User: A binder has to make up for the water it strips from a protein surface. How can it do that on a LysR family transcriptional regulator, at a site where a helix and nearby loops mix greasy side chains, charges and exposed backbone?

The target sequence is: MDLKQLRYFVAVAEELHFGRAAKRLFISQPALSFDIRKFEEQLGVQLLTRTNKTVSLTNAGQVLLGEARRLLLQANEAERMTVRSAHGLAGRLRIGFVNSMLYRGMPQAVKRFEADYPGVEIVLKEMNTSEQVHAIQRMQVDMGCAHWGNFPADVISTPIFSEPFLCCLPAAHPLARKRKVDLRALAQEPFILFPRTVSPHYHDLIIAQCVGAGFSPLIRHEARLWQTVVTMVGFGMGVALVPYTLRQMHDSRVSFLPLMSETLMSQVLLLRRSGDAEPVADRFVEYLRDAGGKPPGTAHSSASRRPS

The starting minibinder is: SGDYSVELLLYPAYQFLRNAYRYLRFVIEHPGDEDAEDAFEKFLDQAESGMNLLRFIARVIRERLRRQ

The predicted pose of the binder on its target:
Amino acid sequence: MDLKQLRYFVAVAEELHFGRAAKRLFISQPALSFDIRKFEEQLGVQLLTRTNKTVSLTNAGQVLLGEARRLLLQANEAERMTVRSAHGLAGRLRIGFVNSMLYRGMPQAVKRFEADYPGVEIVLKEMNTSEQVHAIQRMQVDMGCAHWGNFPADVISTPIFSEPFLCCLPAAHPLARKRKVDLRALAQEPFILFPRTVSPHYHDLIIAQCVGAGFSPLIRHEARLWQTVVTMVGFGMGVALVPYTLRQMHDSRVSFLPLMSETLMSQVLLLRRSGDAEPVADRFVEYLRDAGGKPPGTAHSSASRRPS
Amino acid sequence: SGDYSVELLLYPAYQFLRNAYRYLRFVIEHPGDEDAEDAFEKFLDQAESGMNLLRFIARVIRERLRRQ
């Protein structure tokens, strides 16, 4: 049993069609069919059943599919570890990310990492959370940076960033001179918000924050970029809740103020395939955490620490 | 629209209730800590916010069940 036989079998088992599998493998269909029969003969069992135009797995085939995938992953990891031992960190790291990561230092982390590890190529692919889960399962990306969701058992998640919201008010607003804002005082204000199609994560958290305060916000205007939200507030078109990191957008027409209540937290999760050992990814996560910075109050008291 | 996906509101509701639980647990386990009074006020605030959100979710679910 060799790795070529396993790759050929996995391709047929995944496609359930010899023609498509042969195209995927860049070989002729007769060659693929012959090699699969030879492999079955070597094992002494049938791995596939073939009826008129139908291919399916036998019980033995289903067992081998699981084992073959695991073995092929281990072979790939052994090759990466060998190359790494010769050159430090090397290879390609493919990362799915949600748009919010651009505001949390992803570009800076990539530039620093590539400068320190010139043998590594970072490839970024913008993907929503669902797309990232799918890409991880199909080995199209090596890791993801996504928002909260329900993940299948073969995808593990680890929190990597958490930040509160600030209130964004026009500088001339009566409450802009306060140290903190009671969100209830904004119940009758027009809100500027992302539509759910742009960011279900931010949309739902901000709605939930307002509902938690006892009101449904009047959504007067919609925007697609955080800079647009802040600019519209600066022109007096409404108020907004924005991620803490946006306080760095020094705009004299707005004030960024904390709420009196502790806000819901926007979270970013690191997604990986369960059982993957990827030292390049582990090292990059360190750079990503460093680029993200700290929100206020995270390092001061035990009551403000995440209790998990 | 005014129809929220209650499935996506479960995560925010979980956050409020988890925060409330953790602050309350801290108060119970460390009653003499200098931060205990502040933690208790945070518990009350997060518990109220969570209850408001759960009441909203309950109204949406009740309306869905009535339409079946």

Advisor: In general, by fitting nonpolar surfaces together and giving buried polar groups new partners. Every structure here is modelled, and every verdict on binding is computed from those models rather than measured. Below, residues numbered above 68 are the target's, and the rest are the binder's.

User: Each step builds on the current lead, initially the starting design. Would swapping Leu9 to Gln and Tyr23 to Trp help or hurt the interaction?

Advisor: It is predicted to hurt badly. In the lead's first helix, Leu9 grazes target Asp204 and Ala208, while Tyr23 hydrogen-bonds to Glu262 and rests against it and Ala303. Trp lacks that hydroxyl, but the variant has no reliable pose, and neither swap can be blamed alone.

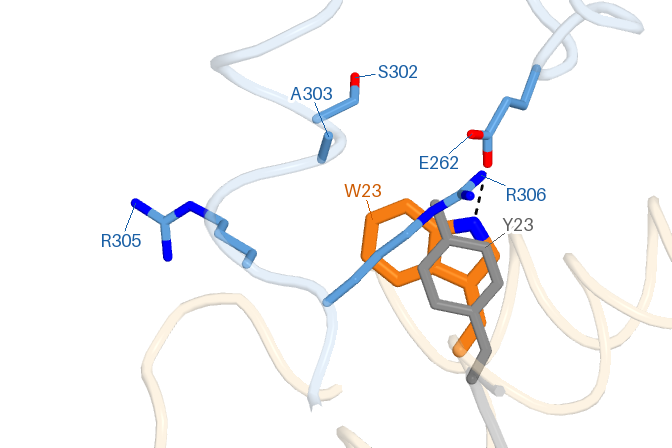
Tyr23 to Trp near target Glu262 and Ala303, with the old side chain gray, the new one orange and target residues blue. Dashes in these pictures mark polar contacts in a single prediction; a bond that most other predictions lack is treated as absent in the text.

User: Which way does Asp35 to Asn shift affinity?

Advisor: Neither way; predicted affinity is about unchanged. Asp35, in the second helix, only brushes target Ser302, and Asn makes no lasting contact, so this charge seems to matter little.

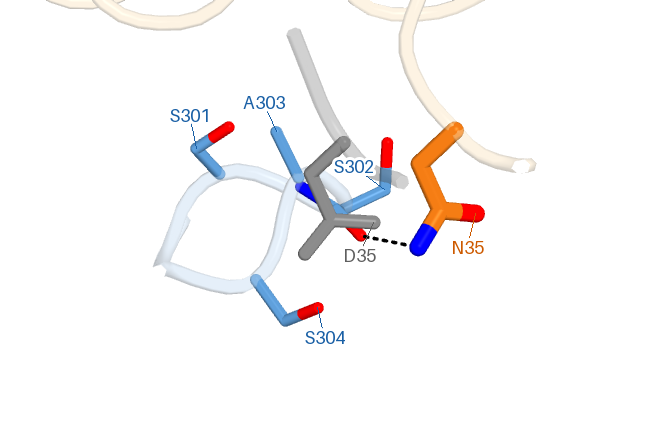
Asp35 to Asn beside target Ser302 and Ala303.

User: Would Gln15 to Asn make the binder better?

Advisor: Probably not; it is predicted to be worse. Gln15, in the first helix, lies against target Leu264 and Met265 and hydrogen-bonds to the Met265 backbone. Asn, one carbon shorter, just skims Leu264, suggesting that this position needs reach.

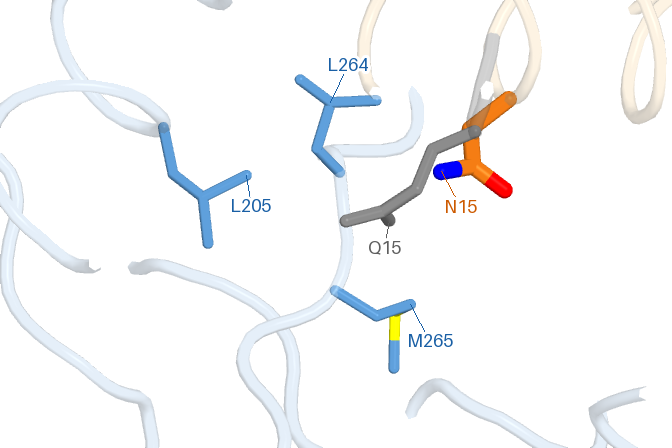
Gln15 to Asn beside target Leu264 and Met265.

User: Would Phe16 to Leu with Phe26 to Leu help or hurt?

Advisor: Hurt, severely, in the prediction. Both sit in the first helix, where Phe16 covers target Gly212 and Leu264 and Phe26 hardly reaches Ser302. The variant cannot be placed with confidence. Losing the more engaged ring at 16 is a plausible cause, though untested alone here.

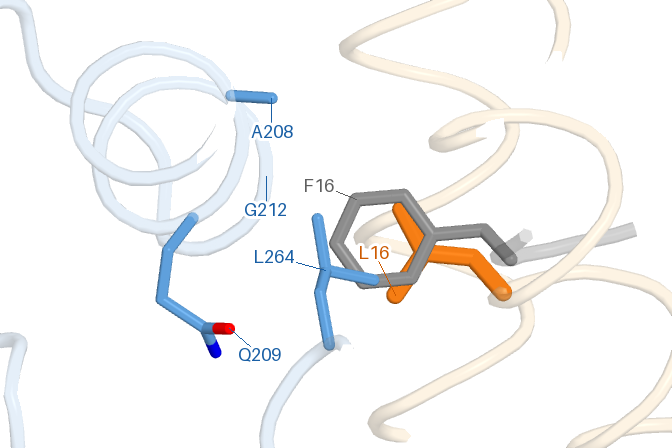
Phe16 to Leu near target Gly212 and Leu264.

User: Predict how affinity moves with Tyr11 to Arg and Asn52 to Tyr.

Advisor: Downward; a large drop is expected. Tyr11, on the first helix, hydrogen-bonds to target Gln267, and Asn52, on the second, sits against Gly212 and bonds to its backbone. A new charge and a bulky ring could disrupt these, but there is no dependable pose to check.

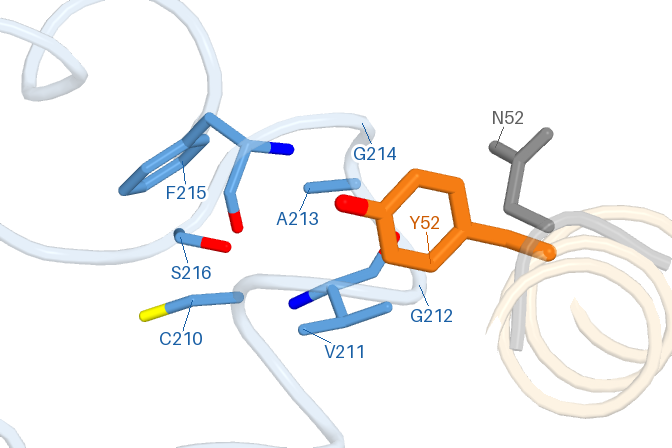
Asn52 to Tyr, laid onto the earlier design's pose, near target Val211 and Gly212.

User: Would Phe56 to Trp improve the binder?

Advisor: Probably not; predicted binding is much the same. Either ring rests on target Val211 from the second helix, so the extra bulk apparently adds nothing. The starting design remains the current lead.

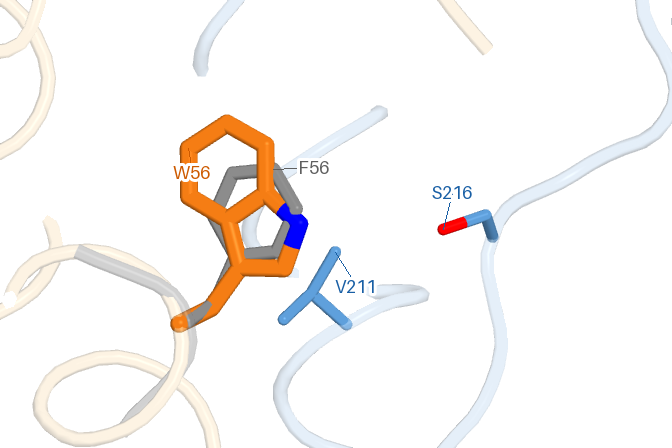
Phe56 to Trp beside target Val211 and Ser216.

User: Do Gln15 to Met and Asp35 to Tyr help or hurt?

Advisor: They are predicted to hurt greatly. Met15 still touches target Leu264 and Met265 but loses the backbone hydrogen bond, while Tyr35 trades a faint contact with Ser302 for packing against Arg306. The lost bond may contribute, but the two swaps cannot be separated.

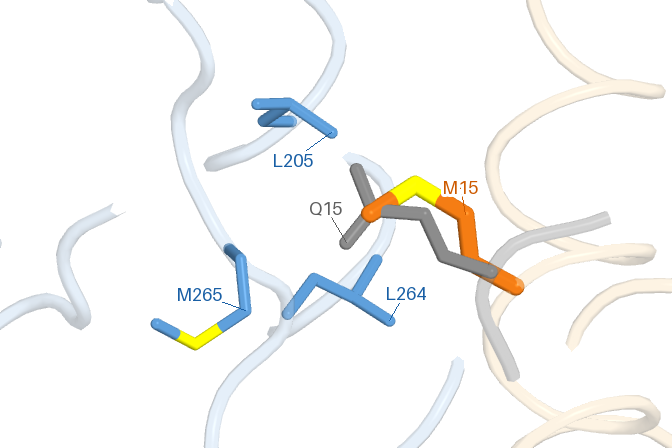
Gln15 to Met near target Leu264 and Met265.

User: Where does affinity go with Gln15 to Arg and Gln46 to Phe?

Advisor: Down, according to the prediction. Arg15 keeps the bond to the target's Met265 backbone but loses Gln's packing. Phe46, in the second helix, lies against Glu262 and Thr263 but cannot make Gln46's bond to the Glu262 backbone. The binder shifts, gaining some packing but losing the hydrogen bonds from Tyr23 to Glu262 and Asp45 to Ser261.

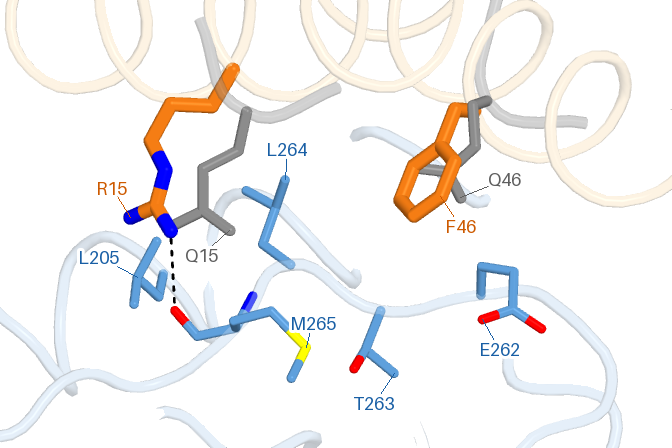
Gln15 to Arg and Gln46 to Phe along target Glu262 through Met265.

User: Would Leu8 to Phe make a better binder?

Advisor: Probably, yes; predicted binding improves. Near the start of the first helix, Leu8 touches target Asp204, whereas Phe8 lies against Arg196. Aromatic rings often pack well against arginine, which may explain the gain. The current lead now carries Phe8.

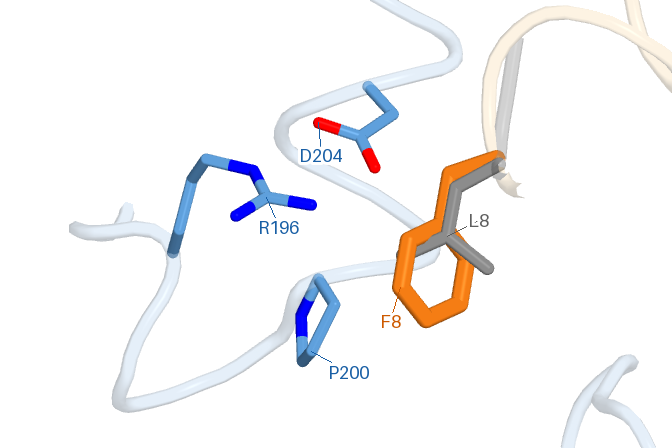
Leu8 to Phe, with the old binder laid onto the new pose, near target Arg196 and Asp204.

User: Would Ser5 to Asp with Gln15 to Tyr help or hurt?

Advisor: Help, by the prediction. Ser5, in the opening loop, has no steady partner, but Asp5 nestles against target His201, hydrogen-bonds to it, and bonds to Asp204 through its own backbone. Tyr15 keeps the packing on Leu264 and Met265 without Gln's backbone bond. The pose shifts, bringing Phe8 onto His201 and Leu205 and taking Phe16 off Gly212. Both swaps join the current lead.

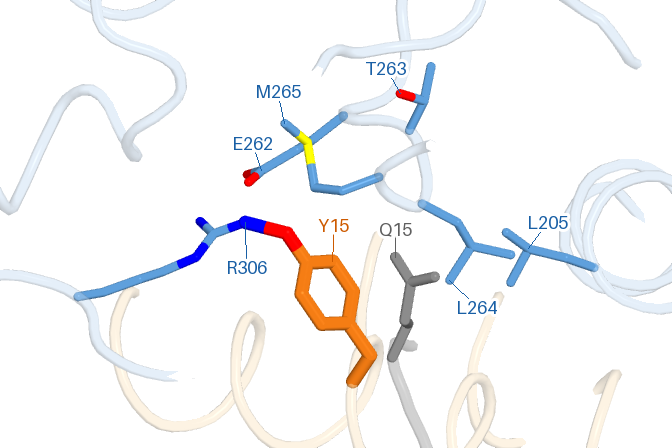
Gln15 to Tyr near target Leu205, Leu264 and Met265.

User: Predict the direction for Asp5 to Glu with Asn52 to Asp.

Advisor: Downward; computed affinity falls steeply, and no trustworthy pose emerges. Longer Glu may spoil Asp5's fit to target His201. Charged Asp also cannot donate a hydrogen bond, as Asn52 probably does to the Gly212 backbone. Either could be responsible.

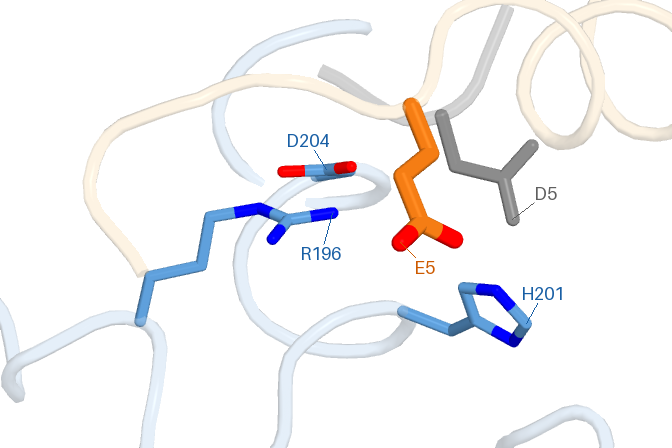
Asp5 to Glu, laid onto the earlier design's pose, near target Arg196, His201 and Asp204.

User: Would swapping Tyr15 to Gln make the binder better?

Advisor: Probably not; it is modelled as worse. Gln regains the bond to the target's Met265 backbone but no longer packs against that residue. Phe16 returns to Gly212, yet Asp5 loses His201 and Asp3's backbone loses Arg196. Tyr15 therefore contributes in this setting, perhaps by favoring a pose that seats the opening loop.

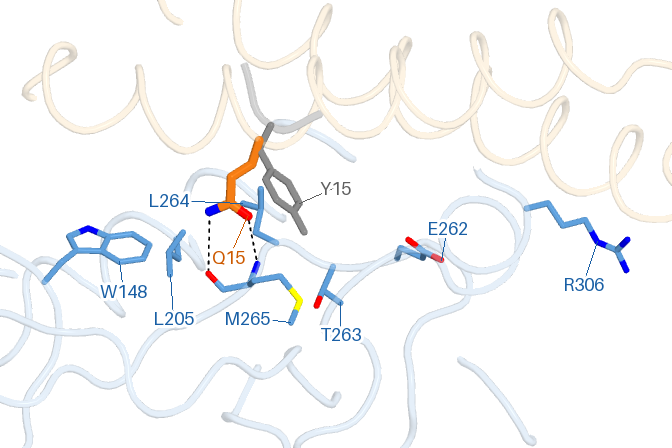
Tyr15 to Gln near target Trp148, Leu264 and Met265.

User: Does Phe16 to Gln help or hurt?

Advisor: It is expected to hurt a great deal. Gln still touches target Leu264, but the binder moves: Pro12 leaves Ala208, Tyr15 leaves Leu264, and Gln46 loses its bond to the Glu262 backbone. A flexible polar chain seems a poor substitute for a ring that supports the surrounding contacts.

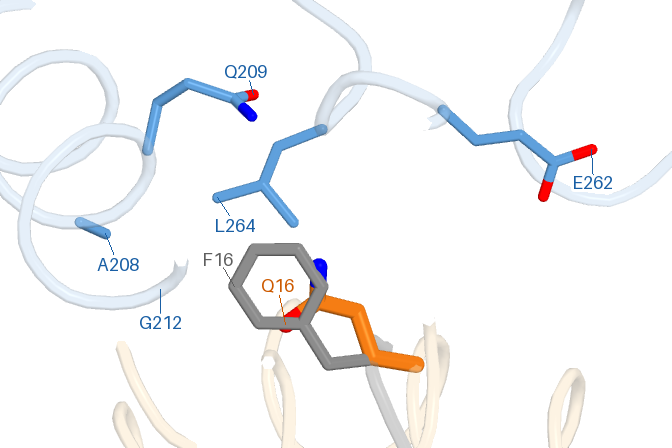
Phe16 to Gln near target Ala208, Gly212 and Leu264.

User: Which way do Arg22 to Pro and Glu34 to Arg move affinity?

Advisor: Sharply downward, in the prediction. Arg22 lies against target Arg306 despite their like charges, while Pro only grazes it and Ser302. Loop position 34 has no steady contact either way. The pose shifts, loosening Asp5 from His201 and Pro12 from Leu205. Proline may distort the first helix, though its effect is not isolated.

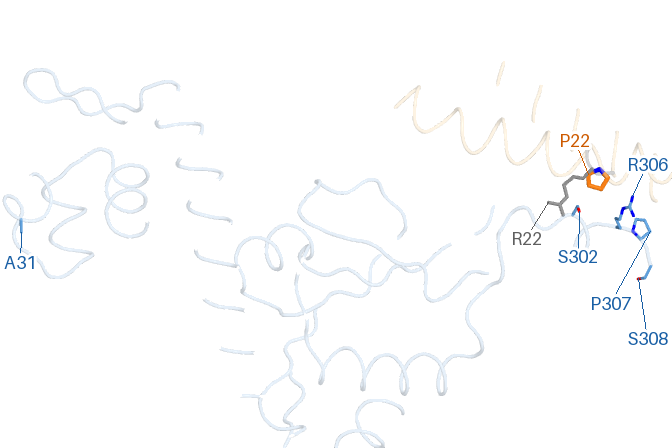
Arg22 to Pro near target Ser302, Arg306 and Pro307.

User: Would Asp33 to Asn with Ala39 to Arg be an improvement?

Advisor: Probably not; predicted binding weakens. Neither loop position 33 nor second-helix position 39 steadily touches the target before or after, so their contacts do not explain it. The pose does shift, with Leu9 gaining Ala208 while Asp3 loses Arg196 and Asp5 loses His201.

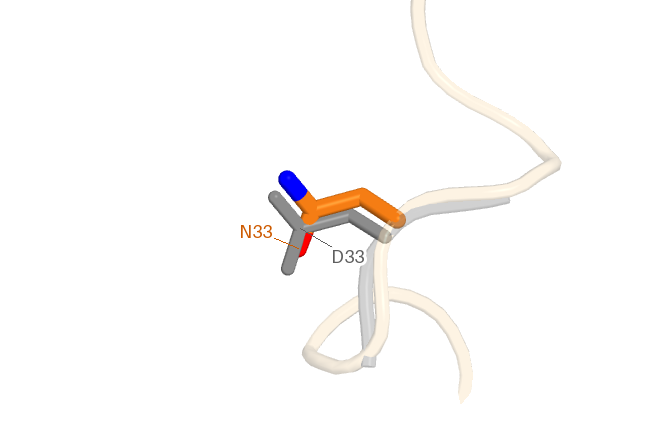
Asp33 to Asn, with the old binder laid onto the new pose and no target residue close enough to draw.

User: Would Gln46 to His help or hurt?

Advisor: Hurt, as modelled. His touches target Glu262 but drops Gln's bond to its backbone. The shifted binder gains a salt bridge from Lys42 to Glu262 and a bond from Tyr15 to the Thr263 backbone, which apparently do not compensate.

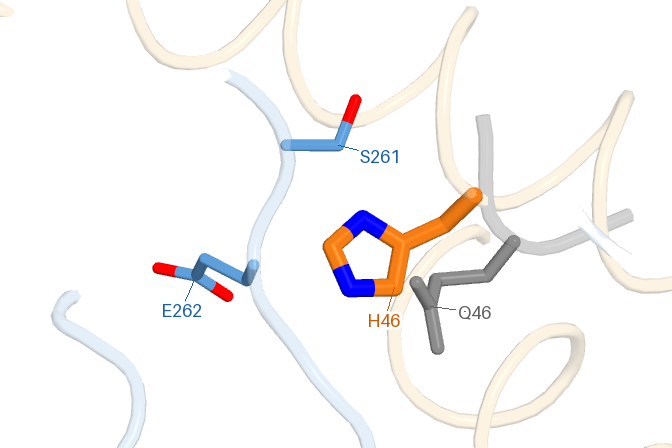
Gln46 to His beside target Ser261 and Glu262.

User: Predict the shift in affinity for Pro12 to Leu with Tyr15 to Gln.

Advisor: Upward; affinity is expected to rise, and both swaps are kept. Leu12, in the first helix, meets the same target residues as Pro: Leu205, Ala208 and Leu264. Gln15 trades packing on Met265 for the backbone bond. As the pose shifts, Tyr11 bonds to Gln267 and Phe16 regains Gly212, though Asp5 loses His201 and Leu9 leaves Asp204. Since Tyr15 to Gln alone is unfavorable, the credit goes to Leu12, which may fill the nonpolar patch better or make the helix more regular.

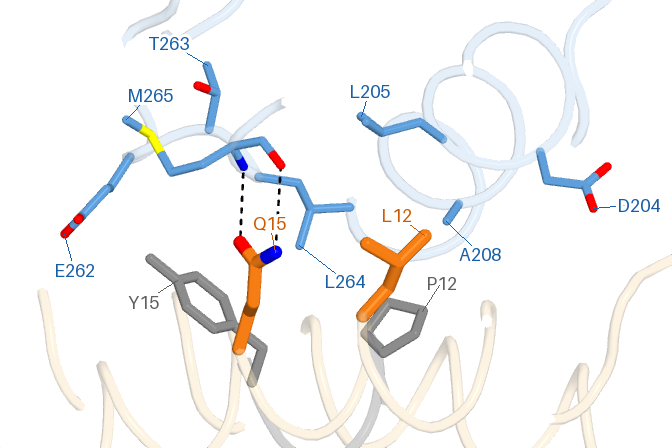
Pro12 to Leu and Tyr15 to Gln near target Leu205, Ala208, Leu264 and Met265.

User: Which design is best overall?

Advisor: The one carrying Ser5 to Asp, Leu8 to Phe and Pro12 to Leu. It is predicted to bind far better than the start, with a confidently modelled interface.

Its sequence is: SGDYDVEFLLYLAYQFLRNAYRYLRFVIEHPGDEDAEDAFEKFLDQAESGMNLLRFIARVIRERLRRQ

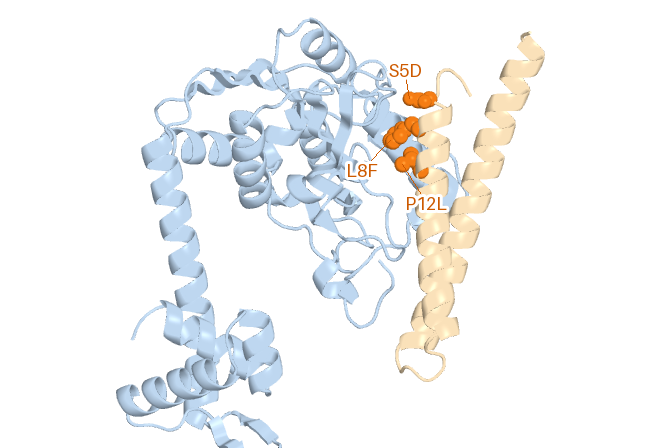
The final complex, with the target pale blue, the binder pale orange and side chains that differ from the start as orange spheres.

User: What does this target want from a binder?

Advisor: The predictions favor a nonpolar face on the first helix: aromatic Phe8 against target Trp148, His201, Asp204 and Leu205, aliphatic Leu12 among Leu205, Ala208 and Leu264, and aromatic Phe16 over Gly212 and Leu264. On the second helix, Leu53 covers Ala208, and either Phe or Trp at 56 serves for Val211.

Around that core, they favor polar partners, especially amides that reach the target's backbone: Gln46 to Glu262, Asn52 to Gly212 and Gln15 to Met265. Tyr does better at 15 alongside Pro12 and is untested with Leu12. Tyr11 and Tyr23 bond to Gln267 and Glu262, and Asp5's backbone to Asp204, although their individual worth, like Asn52's, is unsettled.

The predictions disfavor shortening position 15 to Asn, putting polar Gln at 16 and replacing Gln46 with His. Paired swaps also suggest avoiding proline at 22 and removal of the amide at 52, and they warn that changes away from the interface can still weaken predicted binding.